# Reading a nanobody interface with an FMN-binding protein

The target, an FMN-binding protein from Microbacteriaceae: MITPPGSPSGPATGYRDGTYTAIGWYGSLPSHHDVTLTIEDDTVTAVEITTPAEDETSLGYQQRFAAALPQAIVGRNIDELAVDRLAGSSGCSEGFMNALAKIKDDAAS

The starting nanobody (VHH): ELQLVESGGGLVQAGGSLTVSCAASGRTISTYVMAWSRQAPGKERELVAGIDNDGYTAYADTVKGRFTISRDNAKNTLYLQMNSLKPEDTAMYYCAARELSPSPSGGRFRYWGQGTQVTVSG

The site spans several target strands and nearby loops. Target Ile23, Trp25 and Leu29 offer hydrophobic surface, while target Asp34 and the helix residue Lys102 offer opposite charges.

In the starting design, binder Val33 and Asp52 rest against target Ile23 and Trp25, and binder Leu100 covers target Thr21, Ala22 and Ile23. Salt bridges join binder Asp52 to target Lys102 and binder Arg98 to target Asp34.

All structures and effects here come from comparing computed models, and none is measured. Numbering is sequential along each chain, with no antibody scheme. Edits are always in the binder, and each variant is built on and compared with the baseline, the best design so far.

## CDR2 and CDR3 around target Trp25 and Asp34

D52Y with P102Q is predicted to bind far more weakly than the baseline. Binder Asp52 normally hydrogen-bonds to target Trp25 as well as pairing with Lys102, whereas binder Pro102 only grazes target Thr21 and Thr36. The variant cannot be placed reliably on the target. Trading a small acid for a bulky neutral ring is a plausible cause, though the edits are not separated.

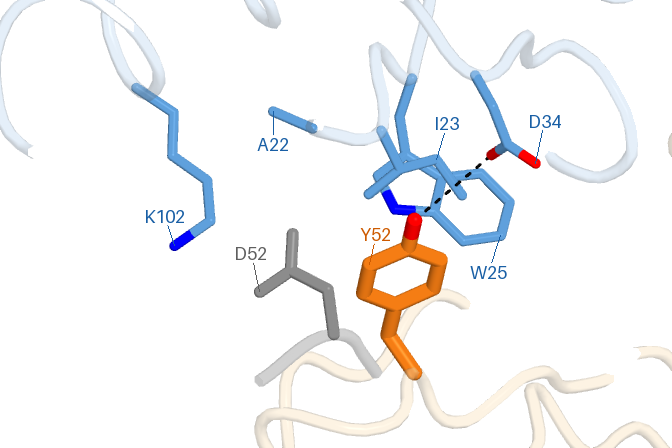
D52Y near target Ile23, Trp25 and Lys102, with the old side chain in gray, the new one in orange and target residues in blue. Each close-up shows one of several predicted models, with close polar atoms joined by dashes; some don't hold up in repeat predictions, and the text doesn't count them.

Relative to the baseline, D52A with S101F makes a far poorer predicted binder. No dependable pose emerges. Alanine cannot supply the charge or side-chain hydrogen bond of binder Asp52. Binder Ser101 bonds to target Asp34 through its backbone, which phenylalanine could do in principle, provided the ring finds room.

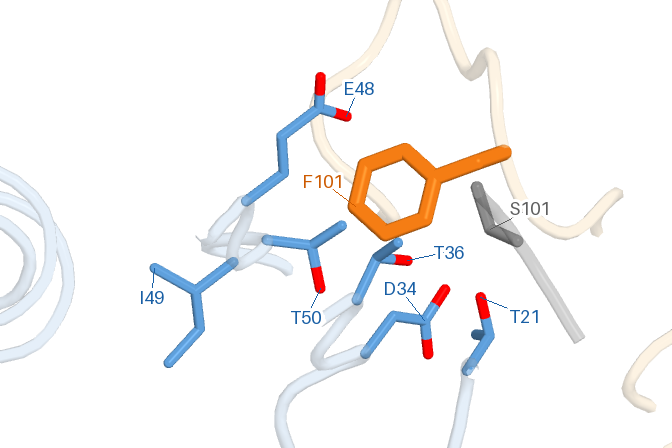
S101F with target Thr21, Asp34 and Thr36.

With D52V and L100R, modelled binding comes out far weaker, and the binding geometry is uncertain. Valine removes the acid that faces target Lys102, while arginine brings a charge to where binder Leu100 covers target Thr21, Ala22 and Ile23. Either mismatch could account for the loss.

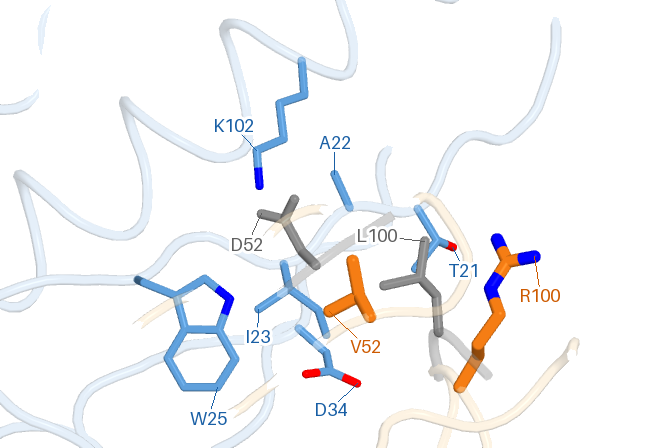
D52V and L100R with target Thr21, Ala22, Ile23, Trp25 and Lys102.

Under G50S and S101M, predicted affinity goes down. Binder Gly50 sits just within reach of target Trp25 and Leu29, so even a small side chain might crowd them. Methionine might also disturb the backbone bond from binder position 101 to target Asp34, but there is no trustworthy pose to check either idea against.

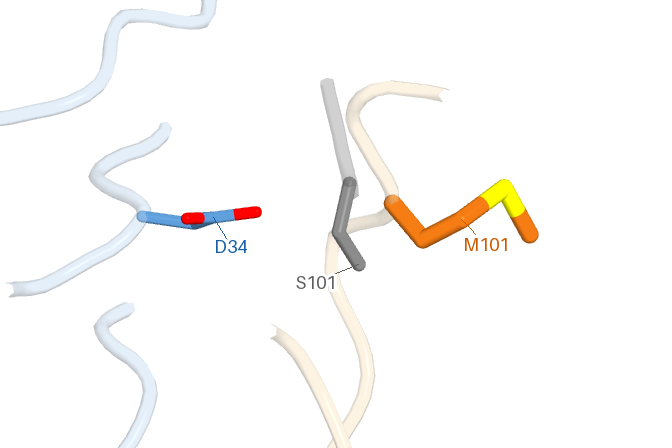
S101M beside target Asp34.

## CDR3 along target Thr36, Thr50 and Thr51

Y59W with G106N is about equivalent to the baseline in predicted binding. Binder Trp59 keeps tyrosine's main-chain hydrogen bond with target Leu29. Binder Asn106 settles against target Thr50, which glycine only brushes, and hydrogen-bonds to target Thr51, while the backbone of binder Gly107 gains a bond to target His32. However, binder Asp52 loses its bond to target Trp25, and binder Lys64 lets go of target Ser28. The gains and losses may cancel, and neither edit is kept.

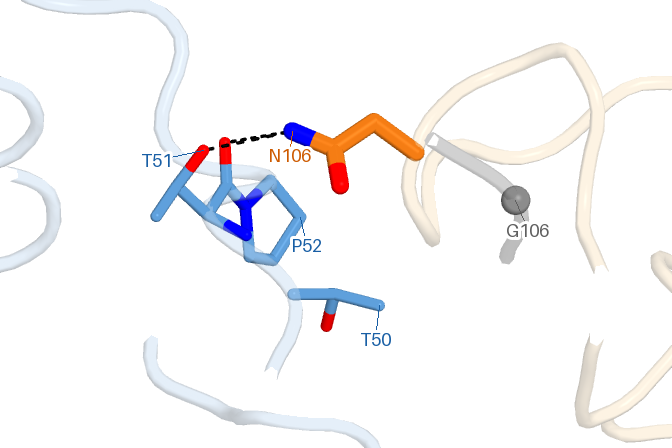
G106N with target Thr50, Thr51 and Pro52.

S101E with P102T makes a roughly equivalent binder in the prediction. Binder Glu101 retains the backbone bond to target Asp34 despite their like charges, which suggests this contact does not require serine. Binder Thr102 lies closer against target Thr36 than proline does, and binder Pro104 gains a main-chain bond with target Thr51. These additions bring no clear benefit, so the baseline stays.

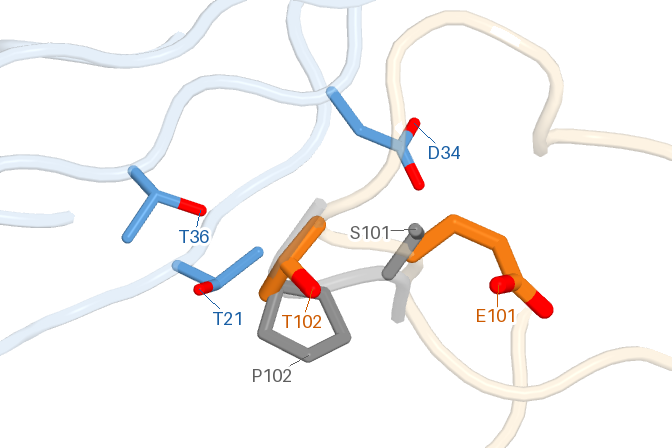
S101E and P102T with target Thr21, Asp34 and Thr36.

## The hydrophobic patch and its flanking contacts

With V33W and P104L, computed binding comes out weaker than for the baseline. Binder Val33 fits against target Ile23 and Trp25, where tryptophan may be too large. Binder Pro104 skims target Glu48 through Thr51, and its ring may help set the shape of CDR3. The new side chains cannot be located with confidence.

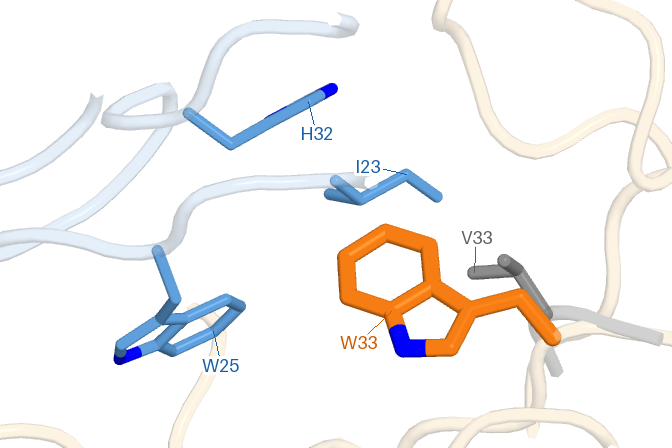
V33W with target Ile23, Trp25 and His32.

Under G50L and P104S, expected affinity falls. The complex has no well-defined arrangement. Leucine adds bulk beside target Trp25 and Leu29, where a hydrophobic group helps only if it fits, and serine removes proline's restraint on the binder loop. Either could contribute.

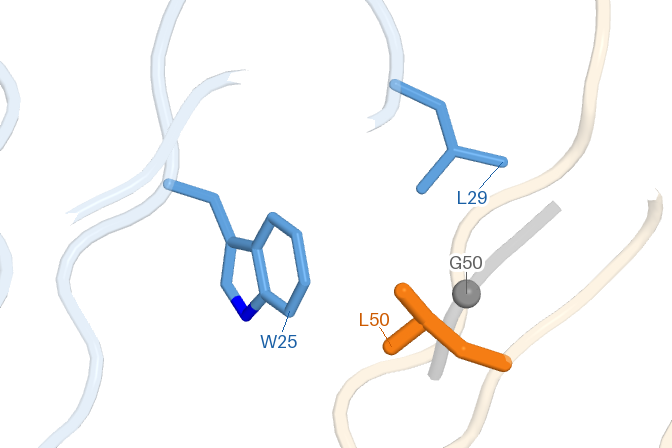
G50L beside target Trp25 and Leu29.

D52L with A58L is modelled as far weaker than the baseline, with no convincing pose. Leucine is close to aspartate in size but cannot form its salt bridge with target Lys102. Binder Ala58 already sits against target Trp25 and Leu29, so enlarging it may push the surfaces apart.

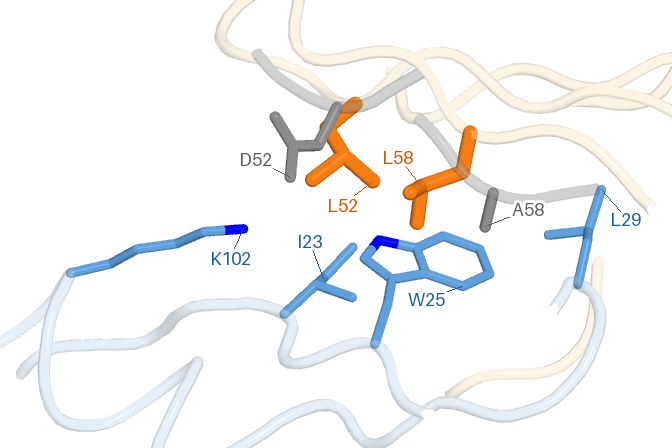
D52L and A58L with target Ile23, Trp25, Leu29 and Lys102.

Relative to the baseline, S101T with P104R makes a poorer predicted binder. Binder Thr101 loses the backbone bond to target Asp34 and merely brushes Thr21, and binder Arg104 finds no lasting partner. Binder Pro102 gains packing against target Asp34 and Thr50, but binder Asp52 leaves target Trp25 and binder Leu100 leaves target Thr21. A shift in CDR3 seems to spread across the interface.

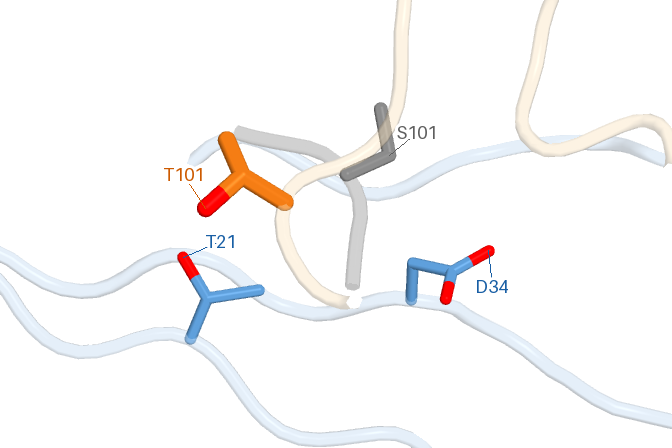
S101T with target Thr21 and Asp34.

With N53T and R98F, predicted binding comes out far weaker, and the nanobody's position is unresolved. Binder Asn53 has no consistent target contact to lose, whereas binder Arg98 pairs with target Asp34. Phenylalanine cannot replace that salt bridge, which makes it the likelier cause, although an indirect effect of N53T remains possible.

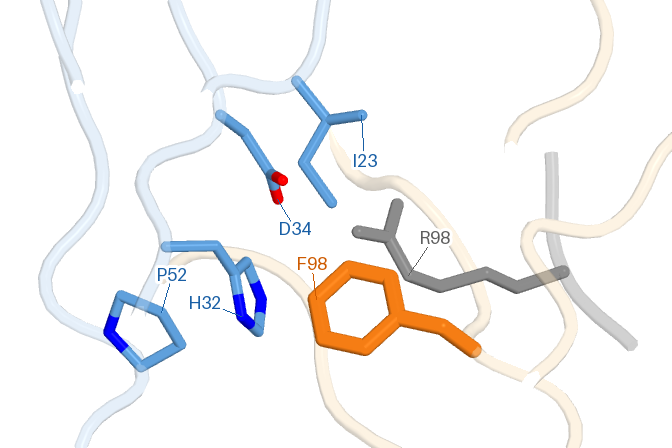
R98F with target Ile23, His32, Asp34 and Pro52.

Under G50R and P102T, modelled affinity drops sharply, leaving no reliable pose. Since P102T is tolerated alongside S101E, suspicion falls on G50R. A long, charged side chain probably suits neither the space nor the hydrophobic surface by target Trp25 and Leu29.

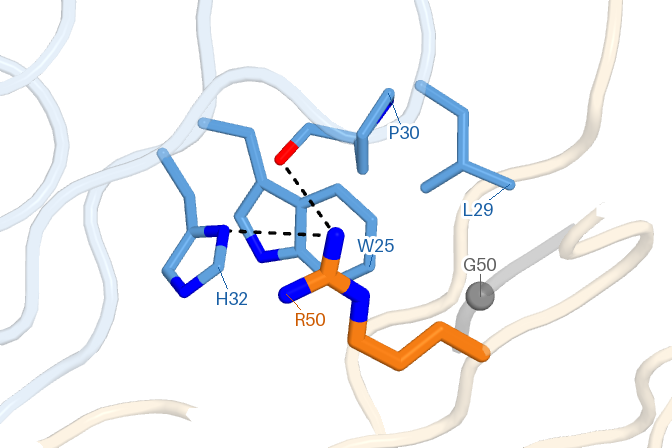
G50R with target Trp25, Leu29, Pro30 and His32.

## The target's strands and Lys102

P102S with S103P is predicted to be about equivalent to the baseline. Binder Pro103 lies against target Glu48, Ile49 and Thr50, where serine only grazes Thr50. Binder Ser102 makes light contact with target Thr50, and binder Ser101 adds a hydrogen bond to target Asp34. The contacts do not explain why this brings no gain, and the edits are not carried forward.

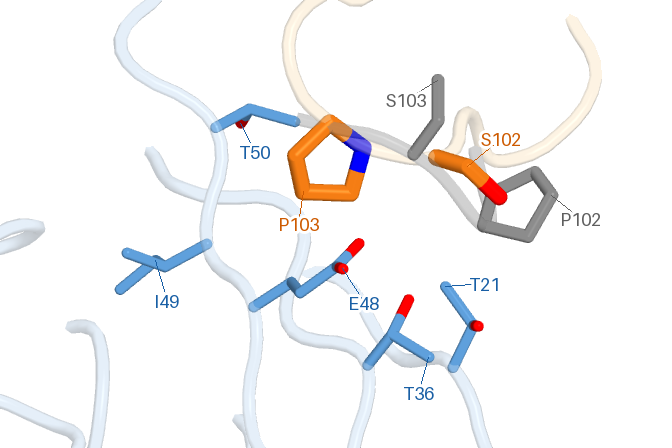
S103P and P102S with target Thr36, Glu48, Ile49 and Thr50.

G50Y with D54W makes a poorer binder in the model, with no settled placement. Tyrosine puts a large ring beside target Trp25 and Leu29, and tryptophan replaces an acid at the edge of target Lys102. Small polar, aliphatic, charged and aromatic replacements of binder Gly50 have now all accompanied losses, suggesting a need for glycine, though each comes with another edit.

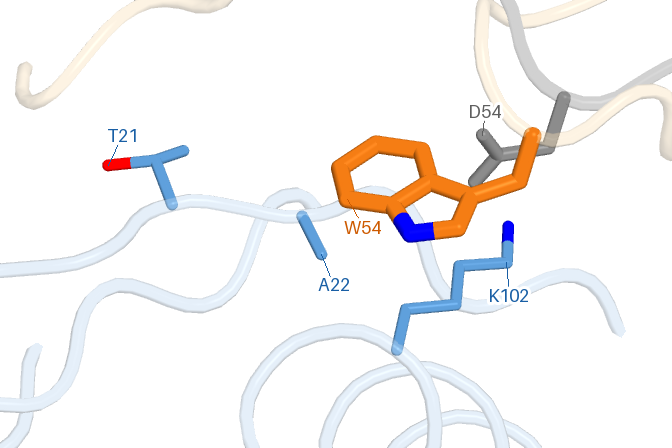
D54W with target Thr21, Ala22 and Lys102.

With Y56D and P102S, predicted binding comes out stronger than for the baseline. Binder Tyr56 simply leans on target Lys102, while aspartate keeps that contact and adds a salt bridge. Binder Ser102 now rests against target Thr36, and binder Pro104 gains a main-chain bond with target Thr51. Similar CDR3 contacts appear without benefit in the S101E and P102T variant, so the new charge pair is an attractive explanation, but it is not isolated. Both edits enter the baseline.

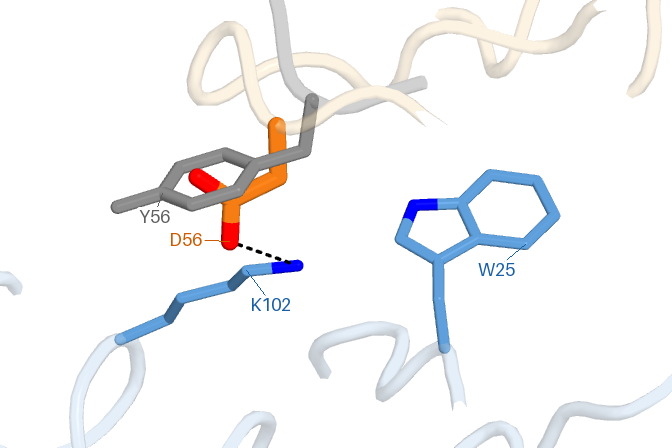
Y56D with target Trp25 and Lys102.

Under D56Q and L100F, predicted affinity goes up by a large margin. Binder Phe100 covers the same target residues as leucine, Thr21, Ala22 and Ile23, and its broad, flat ring may fit that strand surface better. Binder Gln56 gives up the salt bridge and only brushes target Trp25 and Lys102, so an acid here is evidently dispensable in this setting.

Contacts also shift elsewhere. Binder Leu47 and Ala58 gain packing against target Pro30, and binder Asp61 gains a main-chain bond with target Ser28. Meanwhile, binder Asp52 loses its hold on target Trp25, and binder Ala58 comes off target Leu29. The improvement could reflect the ring, this reseating or both, so the credit belongs to the pair of edits. This variant becomes the baseline.

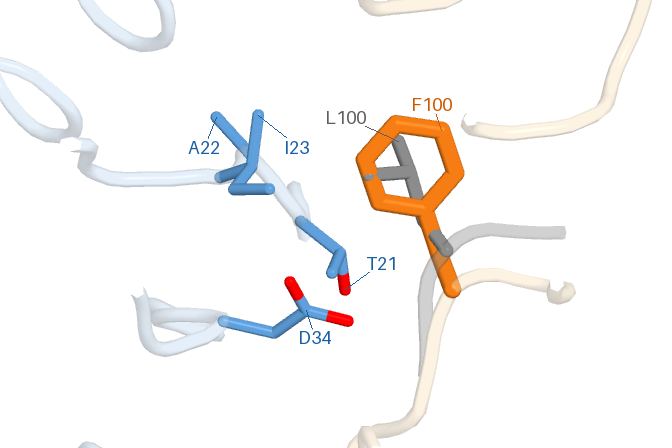
L100F with target Thr21, Ala22, Ile23 and Asp34.

## CDR3 around target His32 and Pro52

S102N with F109H is predicted to be far weaker than this baseline, and no credible pose results. Binder Ser102 fits against target Thr36, where asparagine may be awkward. Binder Phe109 has only a glancing contact with target His32, but its ring could support the loop from within the nanobody. The old contacts alone do not explain so large a loss.

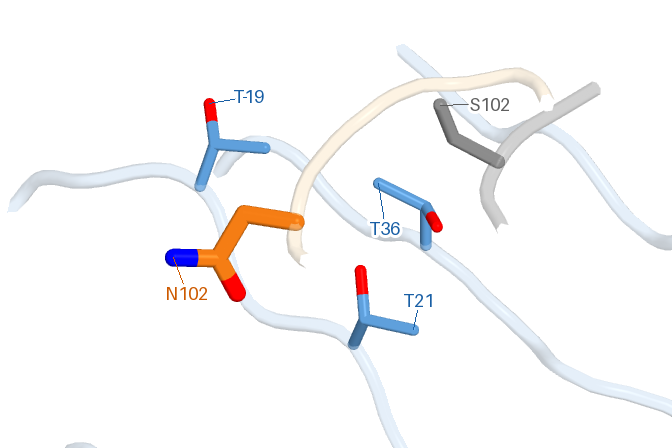
S102N, with the variant laid onto the earlier design's pose, near target Thr19, Thr21 and Thr36.

Relative to the baseline, P104R with R108G makes a far poorer predicted binder. In the baseline, binder Pro104 bonds through its backbone to target Thr51. Binder Arg108 hydrogen-bonds to the backbone of target Pro52 and Ala53 and lies against Pro52 and Glu54. The variant's pose is uncertain, but glycine has no side chain to offer this target loop, and losing proline may loosen CDR3 at the same time.

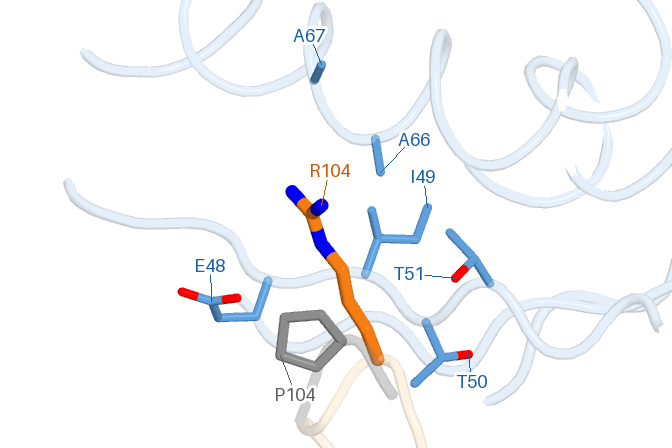
P104R with target Glu48, Ile49, Thr50 and Thr51.

With R98K and G106Y, computed binding comes out far weaker than for the baseline. Binder Lys98 keeps arginine's hydrogen bond to target His32 and its salt bridge with target Asp34. Binder Tyr106, like glycine, only skims target Thr50 through Pro52. Just the packing of binder Ser102 against target Thr36 disappears, so the contacts explain little. Lysine may imitate arginine's flat, branched head poorly, or tyrosine may strain the loop.

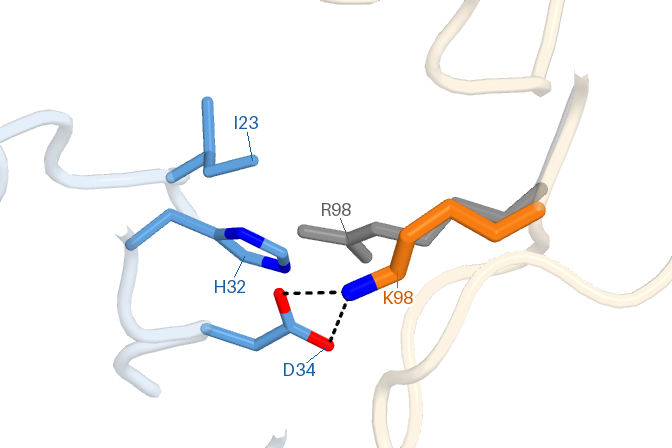
R98K with target Ile23, His32 and Asp34.

## The interface as a whole

The best design is the one produced by D56Q and L100F. It differs from the start by Y56Q, L100F and P102S, and its predicted binding is far stronger, with a confidently modelled interface.

Its sequence: ELQLVESGGGLVQAGGSLTVSCAASGRTISTYVMAWSRQAPGKERELVAGIDNDGQTAYADTVKGRFTISRDNAKNTLYLQMNSLKPEDTAMYYCAAREFSSSPSGGRFRYWGQGTQVTVSG

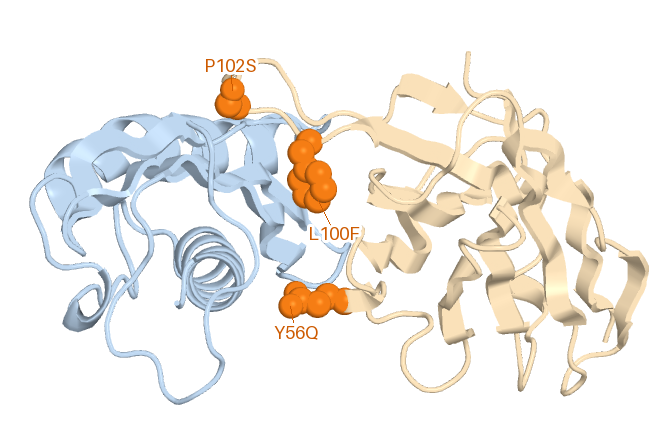
The whole final complex, with the target in pale blue, the binder in pale orange and the side chains that differ from the start as orange spheres.

The predictions favor close, uncrowded coverage of the target's hydrophobic surface. That means an aromatic binder Phe100 over target Thr21, Ala22 and Ile23, a modest binder Val33 against target Ile23 and Trp25, and small binder residues, Gly50 and Ala58, beside target Trp25. Binder Leu47 and Ala58 extend that coverage to target Pro30.

Around this patch, they favor complementary charges. Binder Arg98 engages target His32 and Asp34, and in the best design binder Asp54 supplies the salt bridge to target Lys102, despite lying near the like charge of target Asp106. Neutral Gln56 serves well in the binder when paired with Phe100. Binder Asp52 ends up contacting only target Ile23, yet it looks worth keeping, since every variant replacing it in the starting design fares far worse. Along CDR3, the favored arrangement has a small Ser102 against target Thr36, the Pro104 backbone bonded to target Thr51, and Arg108 reaching target Pro52 through Glu54.

The predictions argue against adding bulk at binder positions 33, 50 and 58, putting a positive charge at 100, or replacing binder Asp52, Arg98, Pro104 or Arg108. Each of these warnings is inferred from paired edits. Extra contacts along CDR3 are not enough to justify an edit either, as several variants gain them with no improvement in predicted binding.